# Side-chain replacements in a nanobody against ribosomal protein uL24

Target, bacterial large ribosomal subunit protein uL24: MQKKLHIKIGDTVKAITGESKGQEGTVLGIDREKLRATVEGLNMIKKHVKPSANNPQGSIEELEGTIHISNLMLVANGEATRTGKRLDEKGKLTRYSKKSGEVIK

Starting nanobody, numbered sequentially along the chain: QVQLQESGGGLVQAGGSLRLSCAASERTSNIIRVGWFRQAPGREREFLAQIYWRIDRTYYAESVKDRTTISRDNAKNTVYLEMNNLNADDTGIYFCAAAVPQEGVLEPEYDYWGQGTQVTVSS

Folding the sequences together gives this model.
């Protein structure tokens, strides 16, 4: 039951499968239960946005569909990389690029 | 918090054009996309167009796409809406809104709104 997420909101990631393969974008949101994420500009689909006080008719908008996180690689320093975790000097678990060895915030 | 201010409204002749500006301030680097909406007298607010802040993607409501252009100038933190061939049905208050990342939300929603700018189309 180890829930290890190699990506965080705000990361740049690259899709490695599907129609968005090879494209990069910023992670917008993560569903930790289903292990799926939305990535800016990737997997664009038409969505019916629910009516709300500020948008009472709702709308059809072109927005990001979800992508399973196993199909996303972190991009660090312009390169897709796998990640590891290690303790920093403060004892806090932090990510690092396995390709460069550099810390990923 | 992102703050938005619309400008450029006013009286426009039928058949003319409008060019609205949406100036963003405060934490503008968090903006994912900006959308334009309008509300005609006696009607509900409706979506018109959206543009992504950092990538070259736009989307237009079908009803206006043939005469509408959304664009941005990130150096000025401003999004523009141009609409041509105006008619009386285009009269209303035009709003811009911004979506920013939120924890626990898969798709950022339009949570930050300007006060709106009035456009009145005369014959």
């Amino acid at each position: 039951m180890q829930k290890k997420l190699h990506i965080k909101i705000g990361d740049t990631v690259k899709a490695i499968t599907g129609e968005s393969k090879g494209q990069e974008g910023t992670v917008l949101g993560i569903d930790r239960e289903k292990l799926r994420a939305t990535v800016e500009g990737l997997n664009m689909i038409k969505k019916h946005v629910k009516p709300s006080a500020n948008n009472p008719q709702g709308s059809i908008e072109e927005l990001e569909g979800t992508i399973h996180i196993s199909n996303l690689m972190l991009v660090a320093n312009g390169e897709a990389t796998r990640t590891g975790k290690r303790l920093d000097e403060k004892g806090k678990l932090t990510r690092y690029s396995k390709k460069s060895g550099e810390v990923i915030k | 918090q992102v703050q938005l201010q619309e400008s450029g409204g006013g009286l426009v002749q039928a058949g003319g054009s409008l060019r609205l500006s949406c100036a963003a301030s405060e934490r503008t680097s968090n903006i994912i996309r900006v959308g334009w909406f309008r509300q005609a007298p006696g009607r509900e607010r409706e979506f018109l167009a959206q543009i992504y802040w950092r990538i070259d993607r736009t989307y237009y409501a079908e009803s206006v796409k043939d005469r509408t252009t959304i664009s941005r100038d990130n150096a000025k933190n401003t999004v523009y809406l141009e609409m041509n061939n105006l008619n009386a049905d285009d009269t209303g208050i035009y709003f811009c809104a911004a979506a920013v990342p939120q924890e626990g939300v898969l798709e950022p929603e339009y949570d930050y709104w300007g006060q709106g700018t009035q456009v009145t189309v005369s014959s």

All structures and binding outcomes here are computed predictions, not measurements.

## The CDR loops at target L63 and L28

If N30D, V105R and E109Y are introduced, predicted binding is essentially unchanged, and the starting design remains the incumbent. Binder position 30 makes no steady contact either way, and 105 only grazes the target. Unlike E109, Y109 rests on target V49 and E61 and hydrogen-bonds to N55 and E61, yet the added contacts bring no net gain.

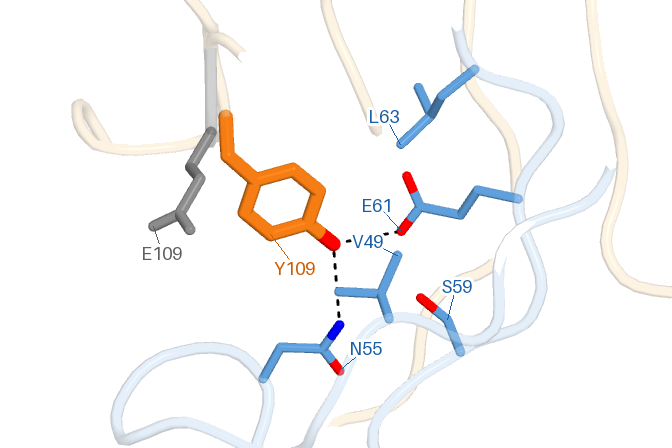
E109Y near target V49, N55 and E61, with the old side chain gray, the new one orange and target residues blue. In every panel, a dashed line is a polar contact in that particular model; only those that persist from model to model count as bonds in the text.

Computationally, the binder carrying R33Y and Q50V binds far less favorably than the incumbent. Binder R33 originally lies against target L63, and Q50 hydrogen-bonds to the backbone of target E62, which a valine side chain cannot do. The variant has no reliable bound arrangement, and either replacement could be responsible.

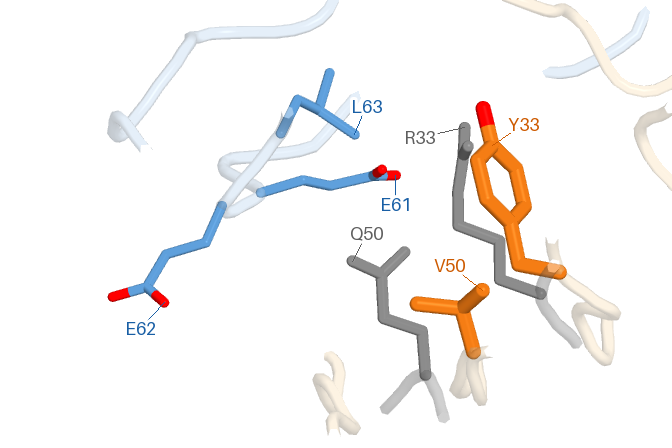
R33Y and Q50V with target E61, E62 and L63.

The P101L, V105I variant is a stronger predicted binder and becomes the incumbent. Binder P101 has no steady contact, whereas L101 reaches target L28. Position 105 skims target L28 and G29 before and after. Added nonpolar cover for L28 is a plausible explanation, although the round does not separate the two replacements.

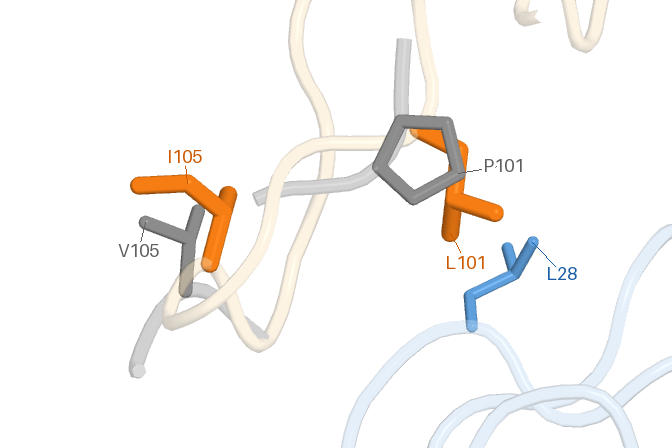
P101L and V105I with target L28.

## CDR3 at target G29 to T38, and partners in CDR1 and CDR2

In predicted binding, the I32Y, L106S variant greatly underperforms the incumbent. Binder L106 fits against target G29, I30, D31, T38 and T66; serine keeps only the D31 contact and the backbone hydrogen bond to T38. Binder Y32 retains target L28 but loses E40. Reduced packing at either position may account for the decline.

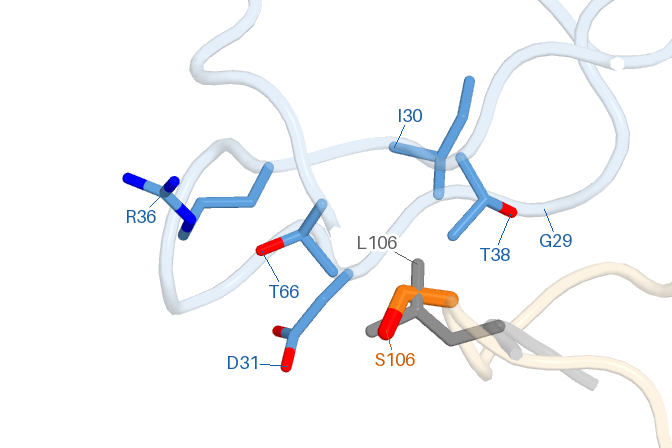
L106S with target G29, I30, D31, T38 and T66.

If L106T and E109D are introduced, the prediction is severe impairment. In the incumbent, E109 forms a salt bridge with target K47 and contacts V49. The shorter aspartate may reach them less well, and threonine offers less nonpolar surface than L106, but the variant cannot be placed reliably enough to check.

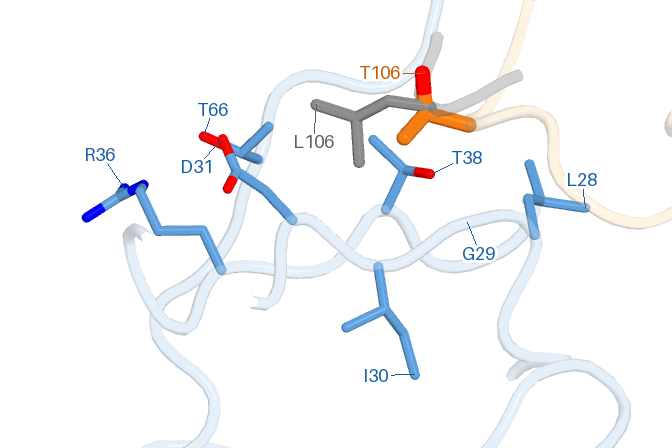
L106T laid onto the incumbent's pose, near target I30, D31, T38 and T66.

Computationally, the binder carrying R33S and L101I compares very unfavorably with the incumbent and finds no dependable position on the target. The incumbent's R33 contacts target L63 and pairs with E64, a salt bridge that serine cannot supply. Isoleucine at 101 stays nonpolar, but its branching may alter the fit against target L28.

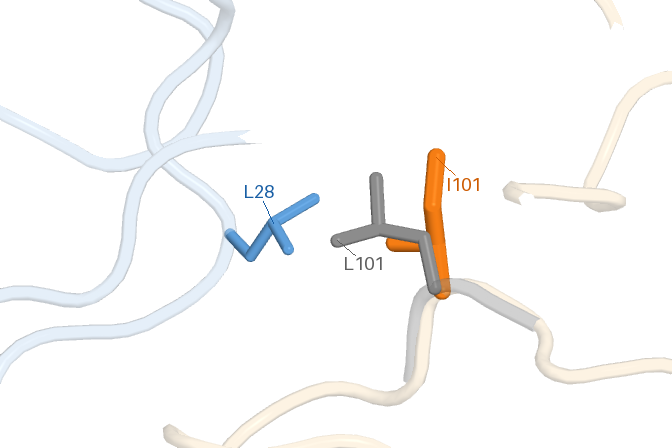
L101I laid onto the incumbent's pose, beside target L28.

The R57S, I105V, L106F variant is a weaker predicted binder than the incumbent. Binder S57 loses arginine's hydrogen bond to the target G41 backbone, while 105 remains peripheral. F106 meets the same target residues as leucine but lacks the backbone hydrogen bond to T38, and binder P108 leaves target L28. The larger ring may displace the loop.

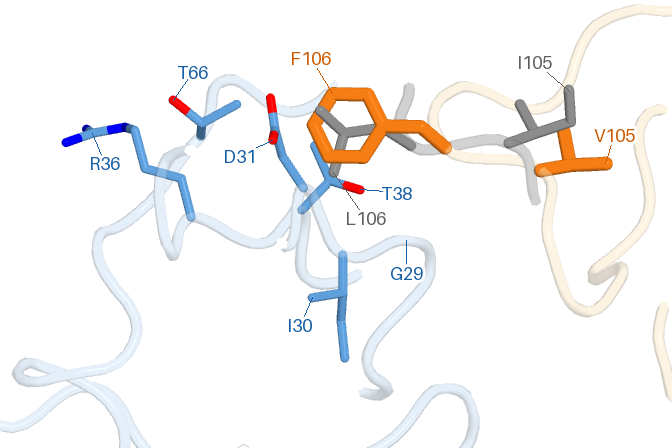
L106F and I105V with target G29, I30, D31, T38 and T66.

Modelled binding of the R33S, R57Q, L101I variant falls far short of the incumbent's, with no trustworthy complex. Adding R57Q, which replaces the arginine bonded to target G41, thus fails to rescue the earlier pair. Loss of the salt bridge to target E64 remains a possible cause.

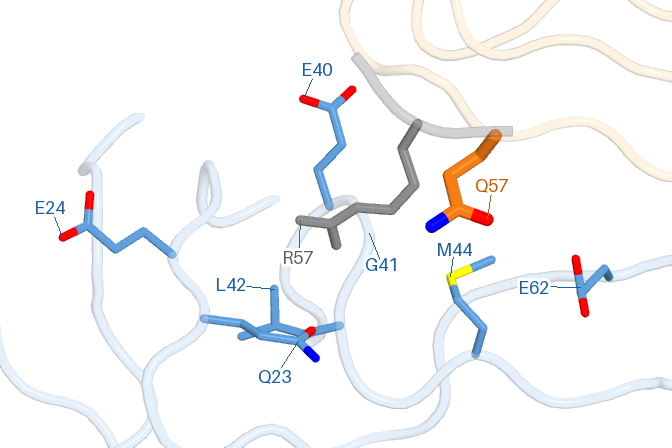
R57Q with target E24, E40, G41, M44 and E62.

If Y52N, I55P and L106I are introduced, binding is expected to suffer greatly. The incumbent's Y52 lies across target E40, G41, M44 and E64 and hydrogen-bonds to E64, a span that asparagine probably cannot cover. Binder I55 on target E40 and L106 by target T38 change too, and without a credible complex their effects stay unresolved.

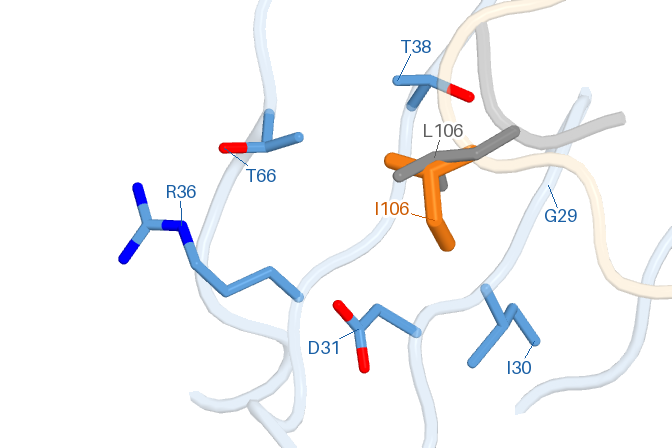
L106I with target G29, I30, D31, T38 and T66.

Computationally, the binder carrying R54G, L106G and E107V binds comparably to the incumbent, which is retained. Binder R54 has no steady contact to lose. G106 gives up leucine's packing, and V107 trades a salt bridge with target K47 for contacts with T38 and E64. Meanwhile, binder G104 gains a backbone hydrogen bond with target I30, and binder I105 settles against target I30 and D31. These gains may compensate, suggesting that the loop can cover this surface without L106.

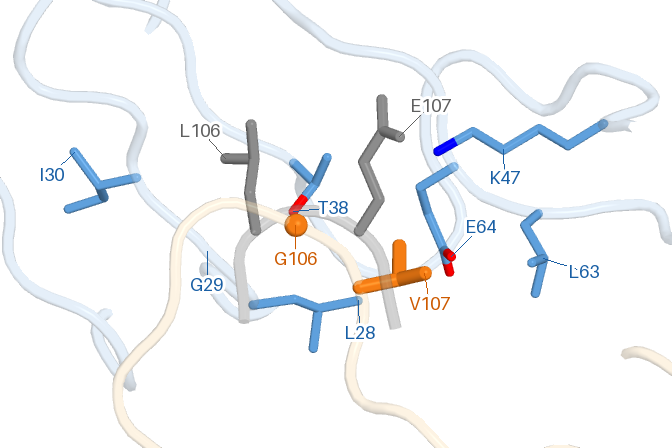
L106G and E107V with target G29, I30, T38, K47 and E64.

## The acidic patch at target E40 and E64, and the strand around I60

The I32R, R33K, I55V variant is a much weaker predicted binder than the incumbent and sits differently on the target. Binder R32 keeps target L28 and forms salt bridges with E40 and E64, while V55 still contacts target E40. K33, however, loses arginine's contacts with target L63 and E64. Positive charge near this acidic patch is apparently not sufficient.

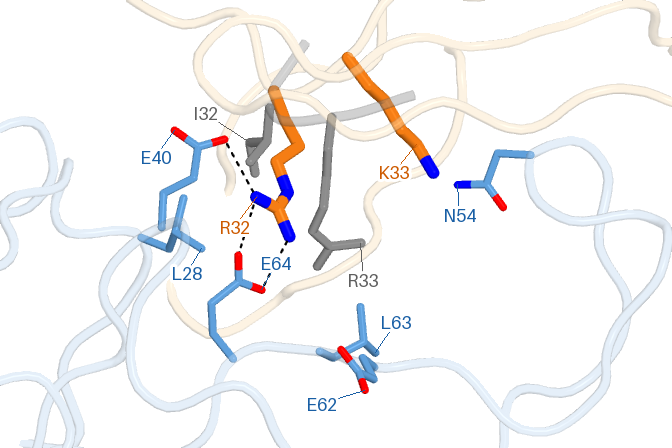
I32R and R33K with target L28, E40, L63 and E64.

In predicted binding, the I55P, P108V, D111S variant outperforms the incumbent and takes its place. Binder P55 has less contact with target E40 than isoleucine, V108 lies on target L28 as proline does, and position 111 still only brushes target N54. These local contacts do not explain the gain. It may arise in the binder's framework, where E44 now contacts target I60, and R45 contacts target S59 and pairs backbone to backbone with I60.

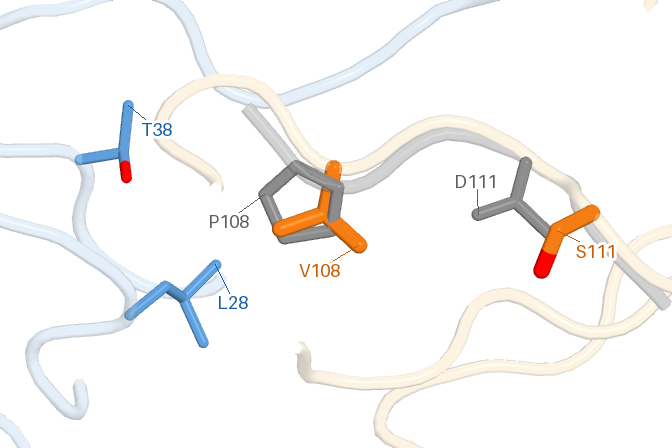
P108V and D111S with target L28 and T38.

If Y52R, L101I and L106Y are introduced into this new incumbent, predicted binding drops sharply and no reliable complex emerges. The replacements affect the ring on target E40, G41 and E64, the leucine on target L28, and the leucine by target T38, which now also reaches A37. Arginine's charge complements the glutamates, but its shape may substitute poorly for a ring.

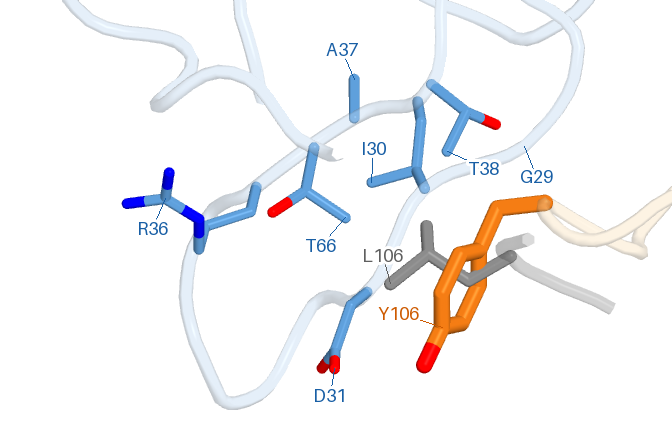
L106Y with target I30, D31, A37, T38 and T66.

Computationally, the binder carrying Y52A and L106T binds much less favorably than the incumbent. A52 keeps none of tyrosine's steady contacts. T106 retains the backbone hydrogen bond to target T38, but its packing shrinks to I30 and D31. Hydrogen bonds also vanish from binder E44 to target H48 and from binder R57 to the target E24 and E40 backbones, suggesting wider loosening.

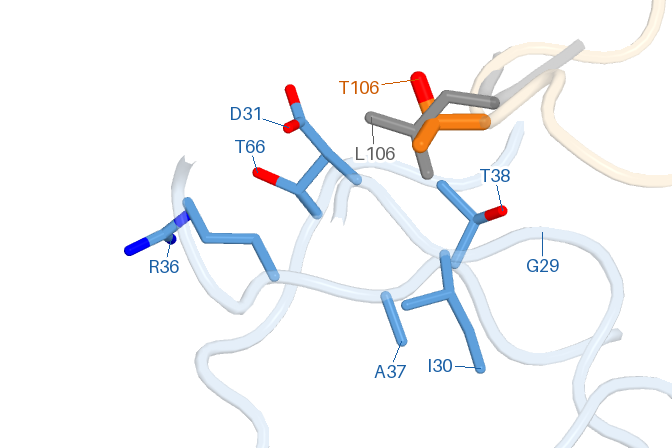
L106T with target G29, I30, D31, A37, T38 and T66.

The Y52N, E109W variant is a far weaker predicted binder than the incumbent. N52 only skims target G41 and M44 and lacks the hydrogen bond to E64. W109 spreads over target K47, V49, E61 and L63 but forfeits the K47 salt bridge. Binder F47, Q50 and R57 also lose hydrogen bonds to the target backbone, losses that the broader packing apparently cannot offset.

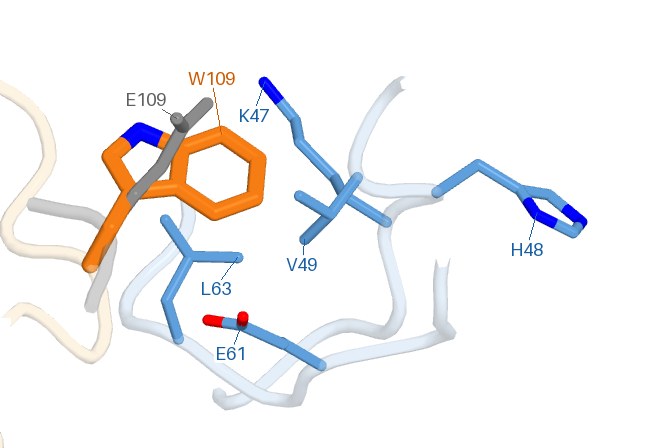
E109W with target K47, V49, E61 and L63.

Modelled binding of the R33H, Y52K variant lags far behind the incumbent's, and its placement is uncertain. Both original side chains engage target E64, R33 through a salt bridge and Y52 through packing and a hydrogen bond. A shorter, mostly neutral histidine and a ringless lysine probably reproduce this arrangement poorly.

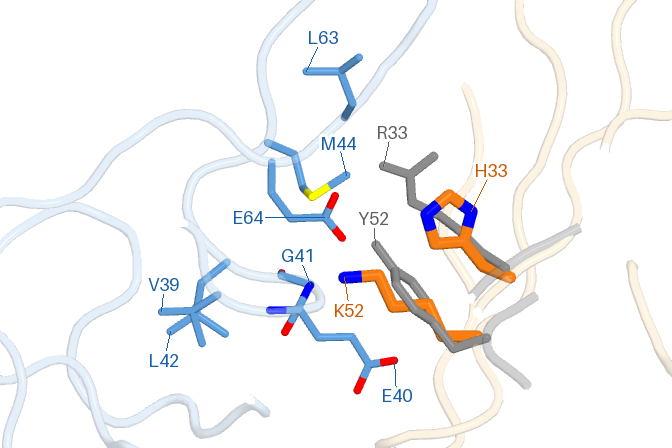
Y52K and R33H laid onto the incumbent's pose, near target E40, G41, L63 and E64.

## The interface as a whole

The best design carries I55P, P101L, V105I, P108V and D111S. It is predicted to bind far better than the starting nanobody, with moderate confidence in the modelled interface.

Final sequence: QVQLQESGGGLVQAGGSLRLSCAASERTSNIIRVGWFRQAPGREREFLAQIYWRPDRTYYAESVKDRTTISRDNAKNTVYLEMNNLNADDTGIYFCAAAVLQEGILEVEYSYWGQGTQVTVSS

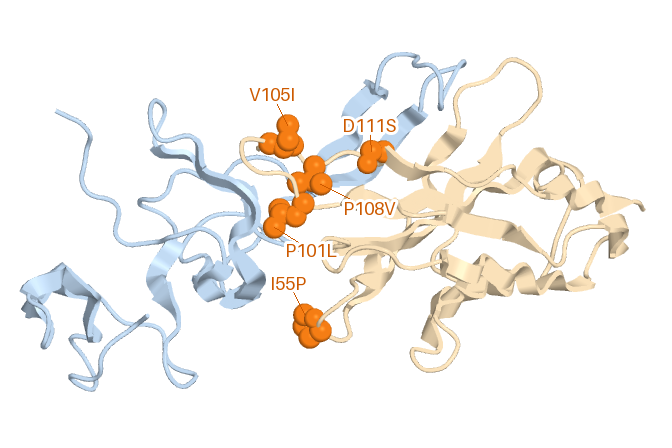
The final complex, with the target pale blue, the binder pale orange and side chains that differ from the start as orange spheres.

The predictions favor nonpolar cover for target L28, supplied by binder I32, L101 and V108, and a leucine at binder 106 against target G29 to D31, A37, T38 and T66. At the acidic patch, they favor an arginine at binder 33 paired with target E64, and a tyrosine at 52 that both packs and hydrogen-bonds there. Acidic residues at binder 107 and 109 complement target K47.

The favored interface also uses the target's backbone. Binder framework residues R45 and F47 form backbone hydrogen bonds along target G58 to I60, while the polar side chains of binder Q50 and R57 bond to the backbone at target E62 and at E24 and E40, respectively. Aromatic binder residues F37, Y59, Y110 and W113 add packing nearby.

The predictions argue against replacing binder R33 or Y52, since every variant that does so fares far worse. Variants with small polar, beta-branched or aromatic residues at 106 also lose ground, and glycine breaks even in a round where neighboring residues gain contacts. Extra salt bridges or bulk do not ensure better predicted binding. Because every round combines replacements, these preferences are inferences from recurring patterns rather than isolated effects.